The starting design is a nanobody modelled against a thioredoxin domain-containing protein from Pseudomonadota, with all three complementarity-determining regions (CDRs) meeting the target.

Target sequence: MSQFDLHHRIAEDPAPTLVFFTSPACAACRHLKLVLREVQARHPDWRIYEIDAEQEGGLVREFEVFHLPALFLFSDGNYHRALDCEARVEAIERAIEEALQLPPEEAP

Starting nanobody: QVQLVESGGGLVQPGGRLRLSCAASGFTFSIYIMQWYRQSPGTERELVAAITPDGDSTDYGDSVKGRFTISRDNAKTTVYLEMNSLKPEDTATYYCSAIRMGRIYWGRGTQVTVSS

Computed backbone of the complex, before any changes:
């Protein structure tokens, strides 16, 4: 997912959208990736985009990513919130659902 | 009070050149992707060119690649489109656009007409 592609995909889709940053060298990221595959299976109406932080330095700078993995929620085509939750299916589902009940935060 | 104001459009002969400018205000220009779109009557709006906030990377529509060049000057909060080897099919309204994390802004457009 390139820096040009991501912004357009987000702008075009009102569905809840999770963007997560990973790297091949990050074991916690590999675990999160498996967990998010299950989340996507349970929520086919959500969008989940993986960004390789080693390949997408421009996106890393835009989102001000300092630690991996990093998770960001979009809703109604706009930035909503960064998520800080355990890498478990139910924890991520709850974090998304609770964040959607809160007002959007200012994008980084 | 975001504003994107395009200029530099006009009538030009085939094979000619034009330089479009888009002056931006009311937002933090240096963190936005800047873009040029165009639209001819009876067609959908299409991407012409895009440039990353720091200018490191660019993208172009297939029909303009090699002929058009996008650039930006963050100090002047301005994005440019250099158009060379213009063809009748380049005739369109050209729009400046800014996008970041789902937020998109549009200019009012400037007309470019390529005709004998």
């Amino acid at each position: 997912m390139s820096q040009f592609d991501l912004h357009h995909r987000i702008a075009e889709d009102p569905a809840p959208t999770l963007v997560f940053f990973t790297s091949p060298a990050c074991a916690a990221c590999r675990h999160l990736k498996l967990v998010l595959r299950e989340v996507q299976a349970r929520h086919p109406d959500w969008r989940i985009y993986e960004i390789d932080a080693e390949q997408e330095g421009g996106l890393v700078r835009e989102f001000e990513v300092f630690h991996l993995p990093a998770l960001f929620l979009f809703s109604d085509g706009n930035y909503h919130r960064a998520l800080d939750c355990e890498a478990r299916v139910e924890a991520i589902e709850r974090a998304i659902e609770e964040a959607l009940q809160l007002p959007p935060e200012e994008a980084p | 009070q975001v504003q994107l104001v395009e200029s530099g459009g006009g009538l030009v002969q085939p094979g000619g050149r034009l330089r479009l400018s888009c002056a931006a205000s009311g937002f933090t220009f240096s963190i936005y992707i800047m873009q040029w779109y165009r639209q001819s009557p009876g067609t959908e709006r299409e991407l012409v060119a895009a440039i990353t906030p720091d200018g490191d990377s660019t993208d172009y529509g297939d029909s303009v690649k090699g002929r058009f060049t996008i650039s930006r000057d963050n100090a002047k909060t301005t994005v440019y489109l250099e158009m060379n080897s213009l063809k009748p099919e380049d005739t369109a309204t050209y729009y400046c656009s800014a996008i970041r994390m789902g937020r998109i802004y549009w200019g009012r457009g400037t007309q470019v007409t390529v005709s004998s």

Residues are numbered sequentially along each chain, not by an antibody scheme. The binder's Ile33, Ala50, Thr52, Ser57 and Asp59 gather around target Phe4, while its Asp54 and Asp56 form salt bridges with target Arg61. Binder Gln35 hydrogen-bonds to target His8, and CDR3 reaches from target His7 and His8 to Glu62, Phe74 and Pro108. Every structure and outcome here is a computed prediction, not a laboratory measurement.

Each variant makes one substitution in the parent, the best design so far.

## Variant 1

Problem: In the model, does Gly102 to Ile tighten or loosen the complex?

Solution: It loosens the modelled complex greatly. This CDR3 glycine lightly brushes target His7, Ile10, Ala11, Gly77 and Asn78. Isoleucine yields no reliable pose, suggesting too little room for a branched side chain.

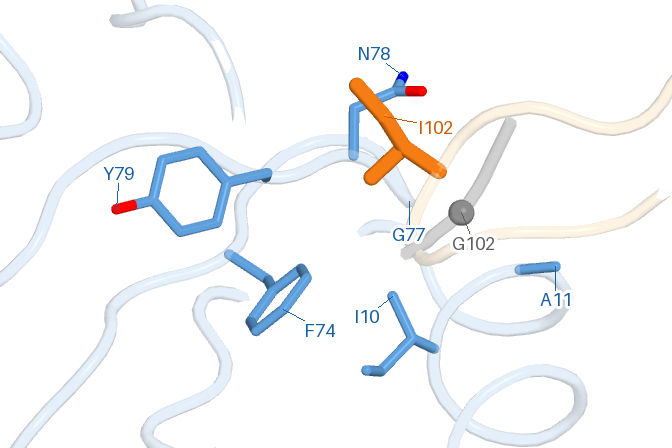
Gly102 to Ile overlaid on the parent's pose, with the old residue gray, the new orange, and target residues including Ile10, Ala11 and Asn78 blue. Here and below, any dashes link polar atoms that lie close in one sampled model; the description keeps to bonds found in a majority of the models.

## Variant 2

Problem: How does Pro53 to Thr look for binding?

Solution: Very poor; predicted binding deteriorates sharply. This CDR2 proline only grazes target Gln3 and Glu62, yet the variant cannot be placed with confidence. Such light contacts do not explain the loss, though proline's rigid ring may support the loop's shape.

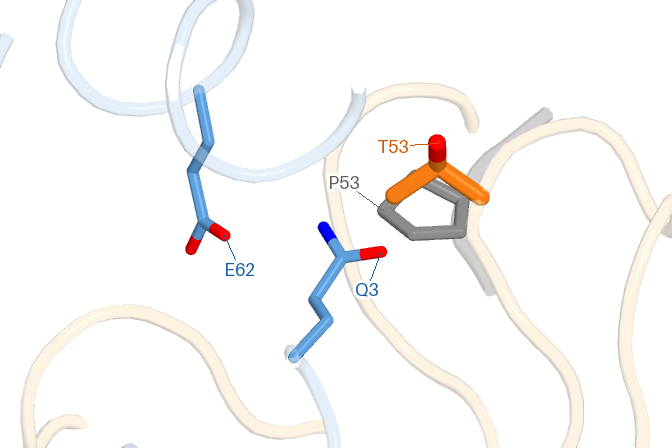
Pro53 to Thr beside target Gln3 and Glu62.

## Variant 3

Problem: Does Met101 to Ile make the association less stable?

Solution: Yes, it is predicted to be less stable. In CDR3, Met101 rests against target Glu62, Phe63, Phe74, Tyr79 and Pro108, and its backbone hydrogen-bonds to target His7 and Tyr79. The variant's placement is uncertain. Flexible methionine probably fits this largely aromatic patch better than shorter, branched isoleucine.

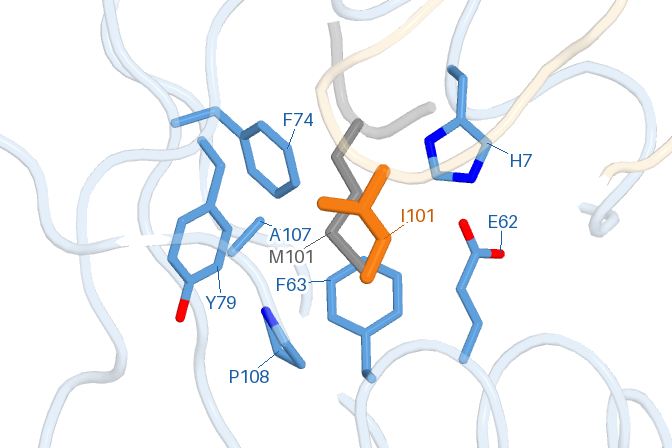
Met101 to Ile among target residues including Phe63, Phe74 and Tyr79.

## Variant 4

Problem: Does the Thr58 to Ser variant bind more tightly than the parent?

Solution: No, predicted binding is essentially unchanged. Either CDR2 residue only skims target Phe4, so threonine's extra methyl group appears dispensable.

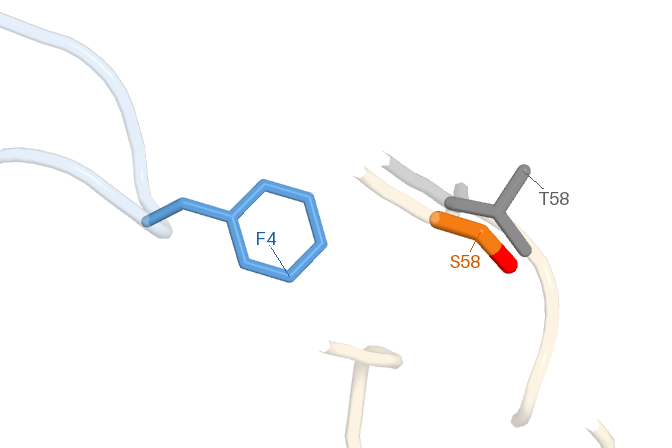
Thr58 to Ser near target Phe4.

## Variant 5

Problem: Does Arg100 to Asp tighten or loosen the modelled complex?

Solution: The modelled complex becomes much looser. Arg100, in CDR3, hydrogen-bonds to the backbone of target Glu62 and Pro108, whereas the variant finds no dependable pose. Aspartate's short side chain cannot donate those bonds, and its charge may repel Glu62.

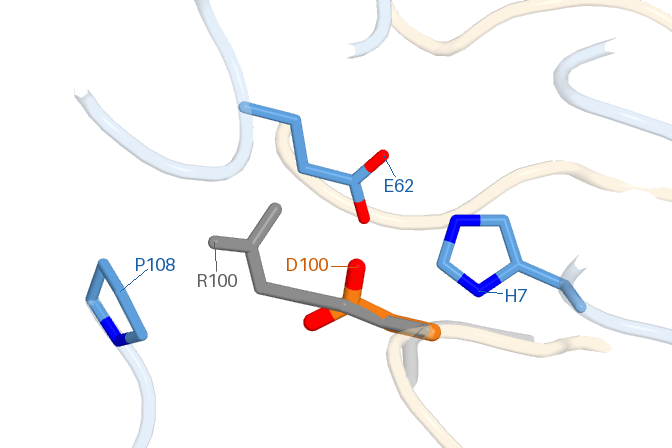
Arg100 to Asp with target His7, Glu62 and Pro108.

## Variant 6

Problem: How does Ile51 to Val look for binding?

Solution: Unremarkable, with computed binding about the same. This CDR2 position has minimal contact with target Phe4 before and after, and a slightly smaller hydrophobic residue seems to serve equally well.

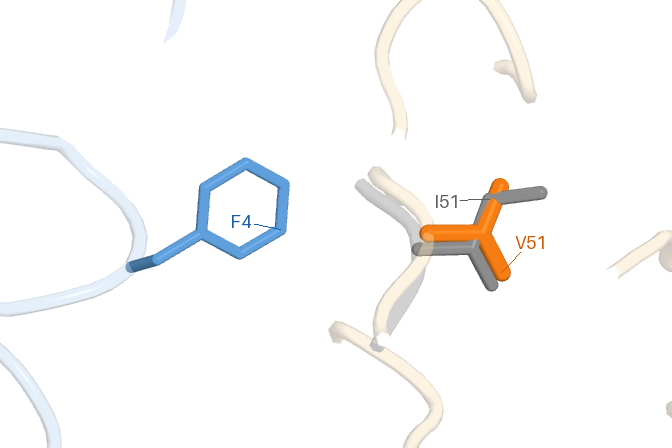
Ile51 to Val near target Phe4.

## Variant 7

Problem: Does Arg103 to Asn destabilize the association?

Solution: No, predicted stability is about the same. Both residues merely brush target Asn78, suggesting that the interface does not depend on this CDR3 charge.

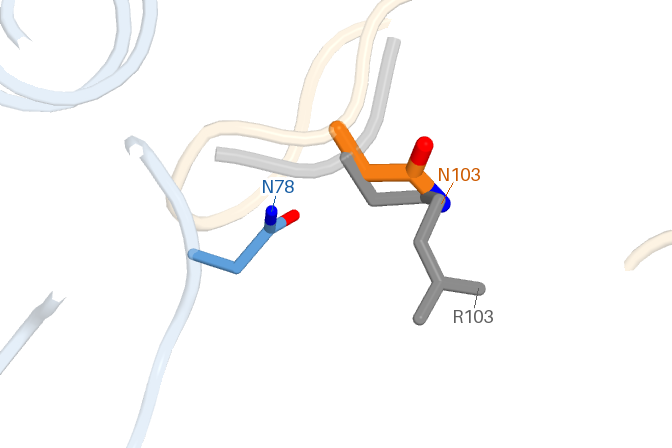
Arg103 to Asn beside target Asn78.

## Variant 8

Problem: Does the Ile99 to Asp variant hold the target more tightly than the parent?

Solution: No; predicted binding is far weaker. Ile99, in CDR3, lies against His7 and His8 on a target helix, and aspartate leaves the binding mode unresolved. It probably gives up nonpolar contact with those rings and adds a charge that is costly to bury.

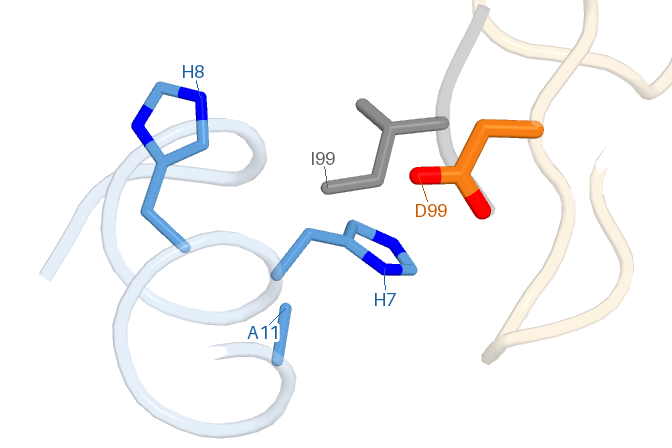
Ile99 to Asp with target His7, His8 and Ala11.

## Variant 9

Problem: In the model, does Ile33 to Leu tighten or loosen the complex?

Solution: It tightens the modelled complex, and this variant replaces the starting design as parent. In CDR1, isoleucine contacts target Gln3, Phe4 and His7. Leucine keeps only Phe4, while binder Thr52 picks up Gln3. Moving the side chain's branch point may let the binder settle better around Phe4.

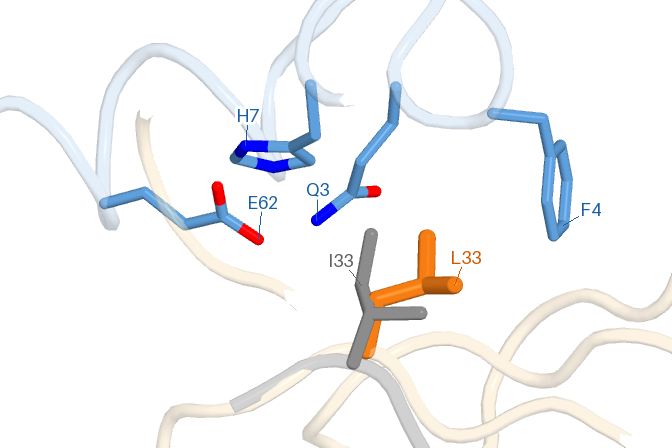
Ile33 to Leu with target Gln3, Phe4, His7 and Glu62.

## Variant 10

Problem: How does Gly102 to Phe look for binding?

Solution: Very poor; computed binding falls steeply. Glycine's light contacts with the target's His7 helix and Gly77 loop give way to an uncertain pose. As with isoleucine, crowding is a likely cause.

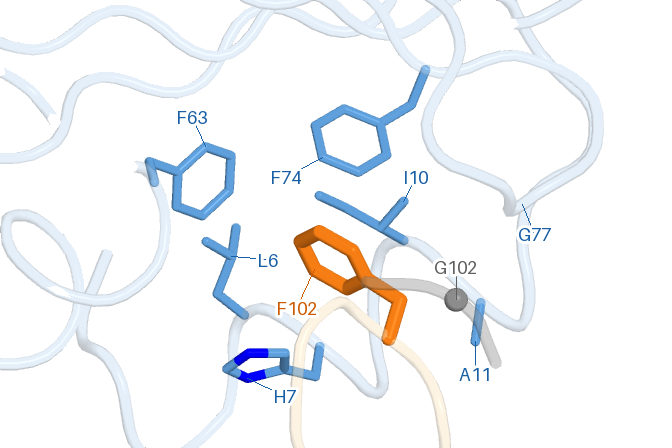
Gly102 to Phe among target residues including His7, Ile10 and Phe74.

## Variant 11

Problem: Does Asp54 to Asn make the association less stable?

Solution: No, it is predicted to become more stable, and Asn54 joins Leu33 in the parent. This CDR2 position trades a salt bridge with target Arg61 for a faint contact, which does not explain the gain. Possibly binder Asp56 already satisfies Arg61, making another negative charge nearby a burden.

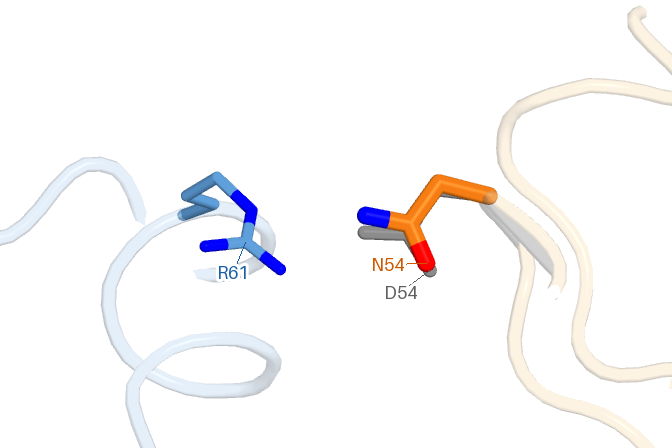
Asp54 to Asn beside target Arg61.

## Variant 12

Problem: Does the Ile99 to Val variant bind more tightly than the parent?

Solution: No; modelled binding is much weaker. Valine keeps contact with target His7 but loses His8. Binder Thr52 also loses target Gln3, and binder Arg100 exchanges its hydrogen bond to the target's Glu62 backbone for simple packing, although binder Met101 gains target Ala107. Together with the aspartate result, this suggests that isoleucine's full hydrophobic reach matters.

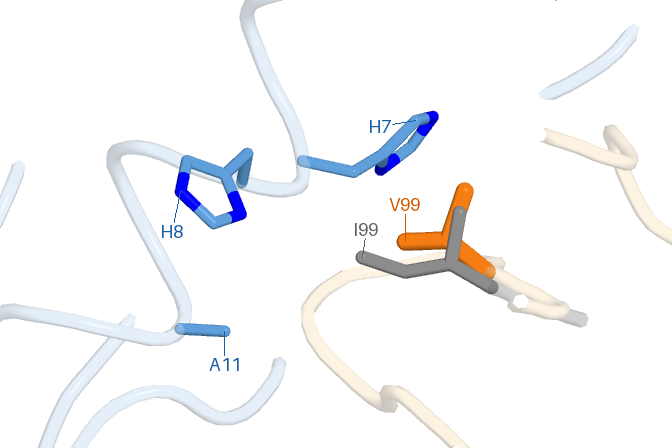
Ile99 to Val with target His7, His8 and Ala11.

## Variant 13

Problem: Does Ser57 to Asn tighten or loosen the complex?

Solution: Neither; the modelled complex is about as stable as before. Both CDR2 residues sit against target Phe4, so exchanging a hydroxyl for an amide appears to matter little.

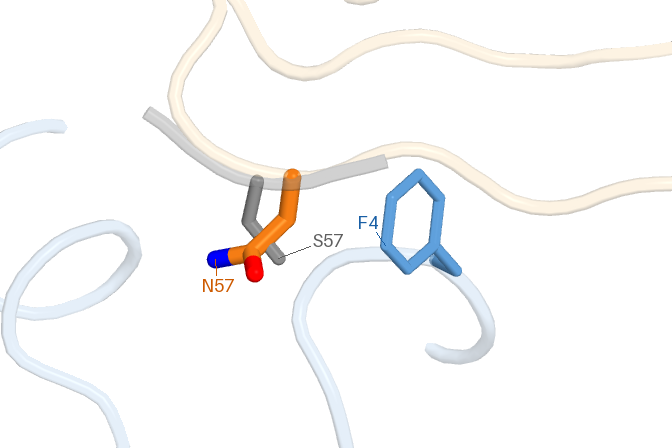
Ser57 to Asn beside target Phe4.

## Variant 14

Problem: How does Arg100 to Gln look for binding?

Solution: Very poor, with a large predicted loss. In this parent, Arg100 forms a salt bridge with target Glu62 besides its hydrogen bonds to the target backbone. Glutamine gives no trustworthy pose. Since neutral and acidic replacements both fare badly, arginine's length and positive charge are probably what count.

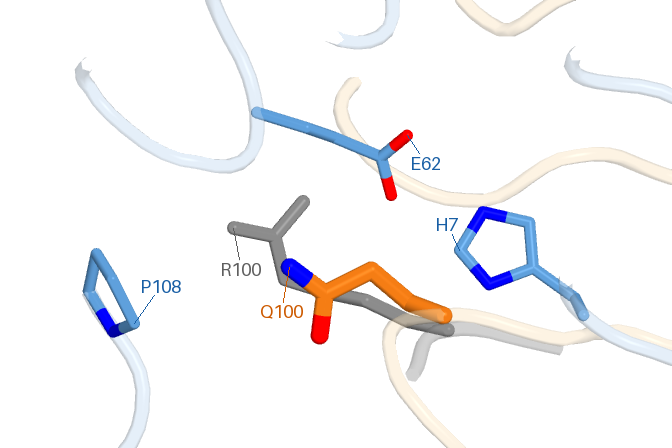
Arg100 to Gln with target His7, Glu62 and Pro108.

## Variant 15

Problem: Does Thr58 to Trp destabilize the association?

Solution: No, computed stability is about the same. Tryptophan, like threonine and serine, hardly meets target Phe4. Tolerance of such different sizes suggests that this side chain points away from the interface.

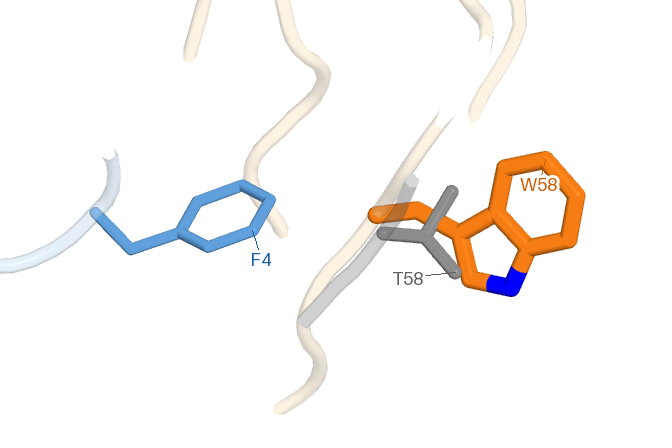
Thr58 to Trp near target Phe4.

## Variant 16

Problem: Does the Gly102 to Tyr variant bind more tightly than the parent?

Solution: No; binding is expected to be far weaker. Glycine fits beside target Ile10, Ala11 and Gly77, but the tyrosine variant cannot be reliably positioned. Like isoleucine and phenylalanine, tyrosine may be too bulky, or may disfavor a backbone shape that glycine allows.

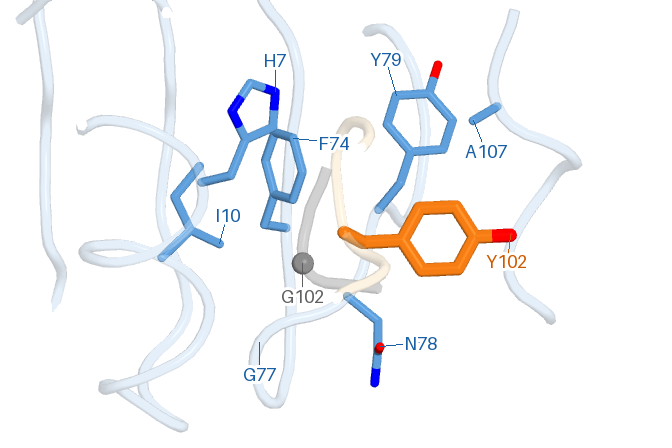
Gly102 to Tyr among target residues including Ile10, Gly77 and Tyr79.

## Variant 17

Problem: In the model, does Ser57 to Lys tighten or loosen the complex?

Solution: It tightens the modelled complex, and Lys57 is kept. Both residues contact target Phe4, so the contacts alone do not explain the gain. Lysine's long aliphatic stem may cover the ring better than serine or asparagine can, or its charge may balance binder Asp56 and Asp59.

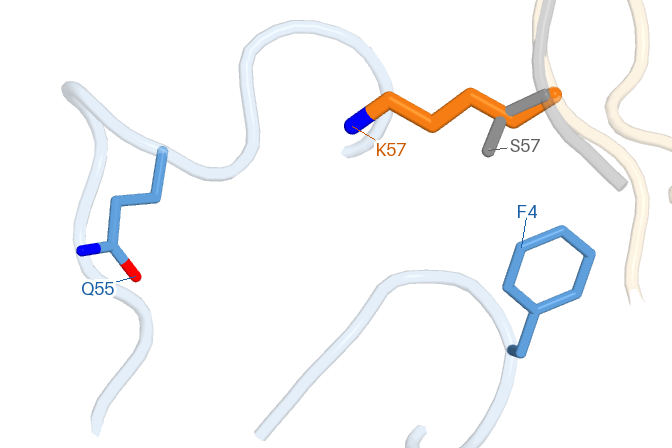
Ser57 to Lys with target Phe4 and Gln55.

## The resulting design

The best design carries Ile33 to Leu, Asp54 to Asn and Ser57 to Lys. It is predicted to bind far better than the start, with moderate confidence in the modelled interface.

Final nanobody: QVQLVESGGGLVQPGGRLRLSCAASGFTFSIYLMQWYRQSPGTERELVAAITPNGDKTDYGDSVKGRFTISRDNAKTTVYLEMNSLKPEDTATYYCSAIRMGRIYWGRGTQVTVSS

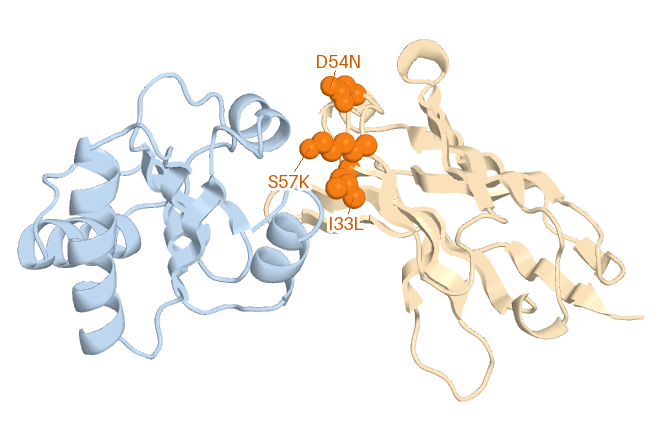
The final complex, with the target pale blue, the binder pale orange and the substituted side chains as orange spheres.

## What this target wants

The predictions favor preserving the core of CDR3: hydrophobic Ile99 against target His7 and His8, long and positive Arg100 at target Glu62 and Pro108, flexible Met101 on target Phe63 and Phe74, and tiny Gly102 beside the target helix. Binder Gln35 and Tyr37 also meet target His8 in the final model, though neither is varied here.

Around target Phe4, the models prefer leucine at binder position 33 and lysine at 57. Near target Arg61, they favor neutral Asn54, with binder Asp56 supplying the salt bridge. Binder positions 51, 58 and 103 tolerate the substitutions tried but gain nothing from them.

The predictions argue against bulk at binder position 102, shorter or acidic residues at 99 and 100, isoleucine at 101 and threonine in place of Pro53.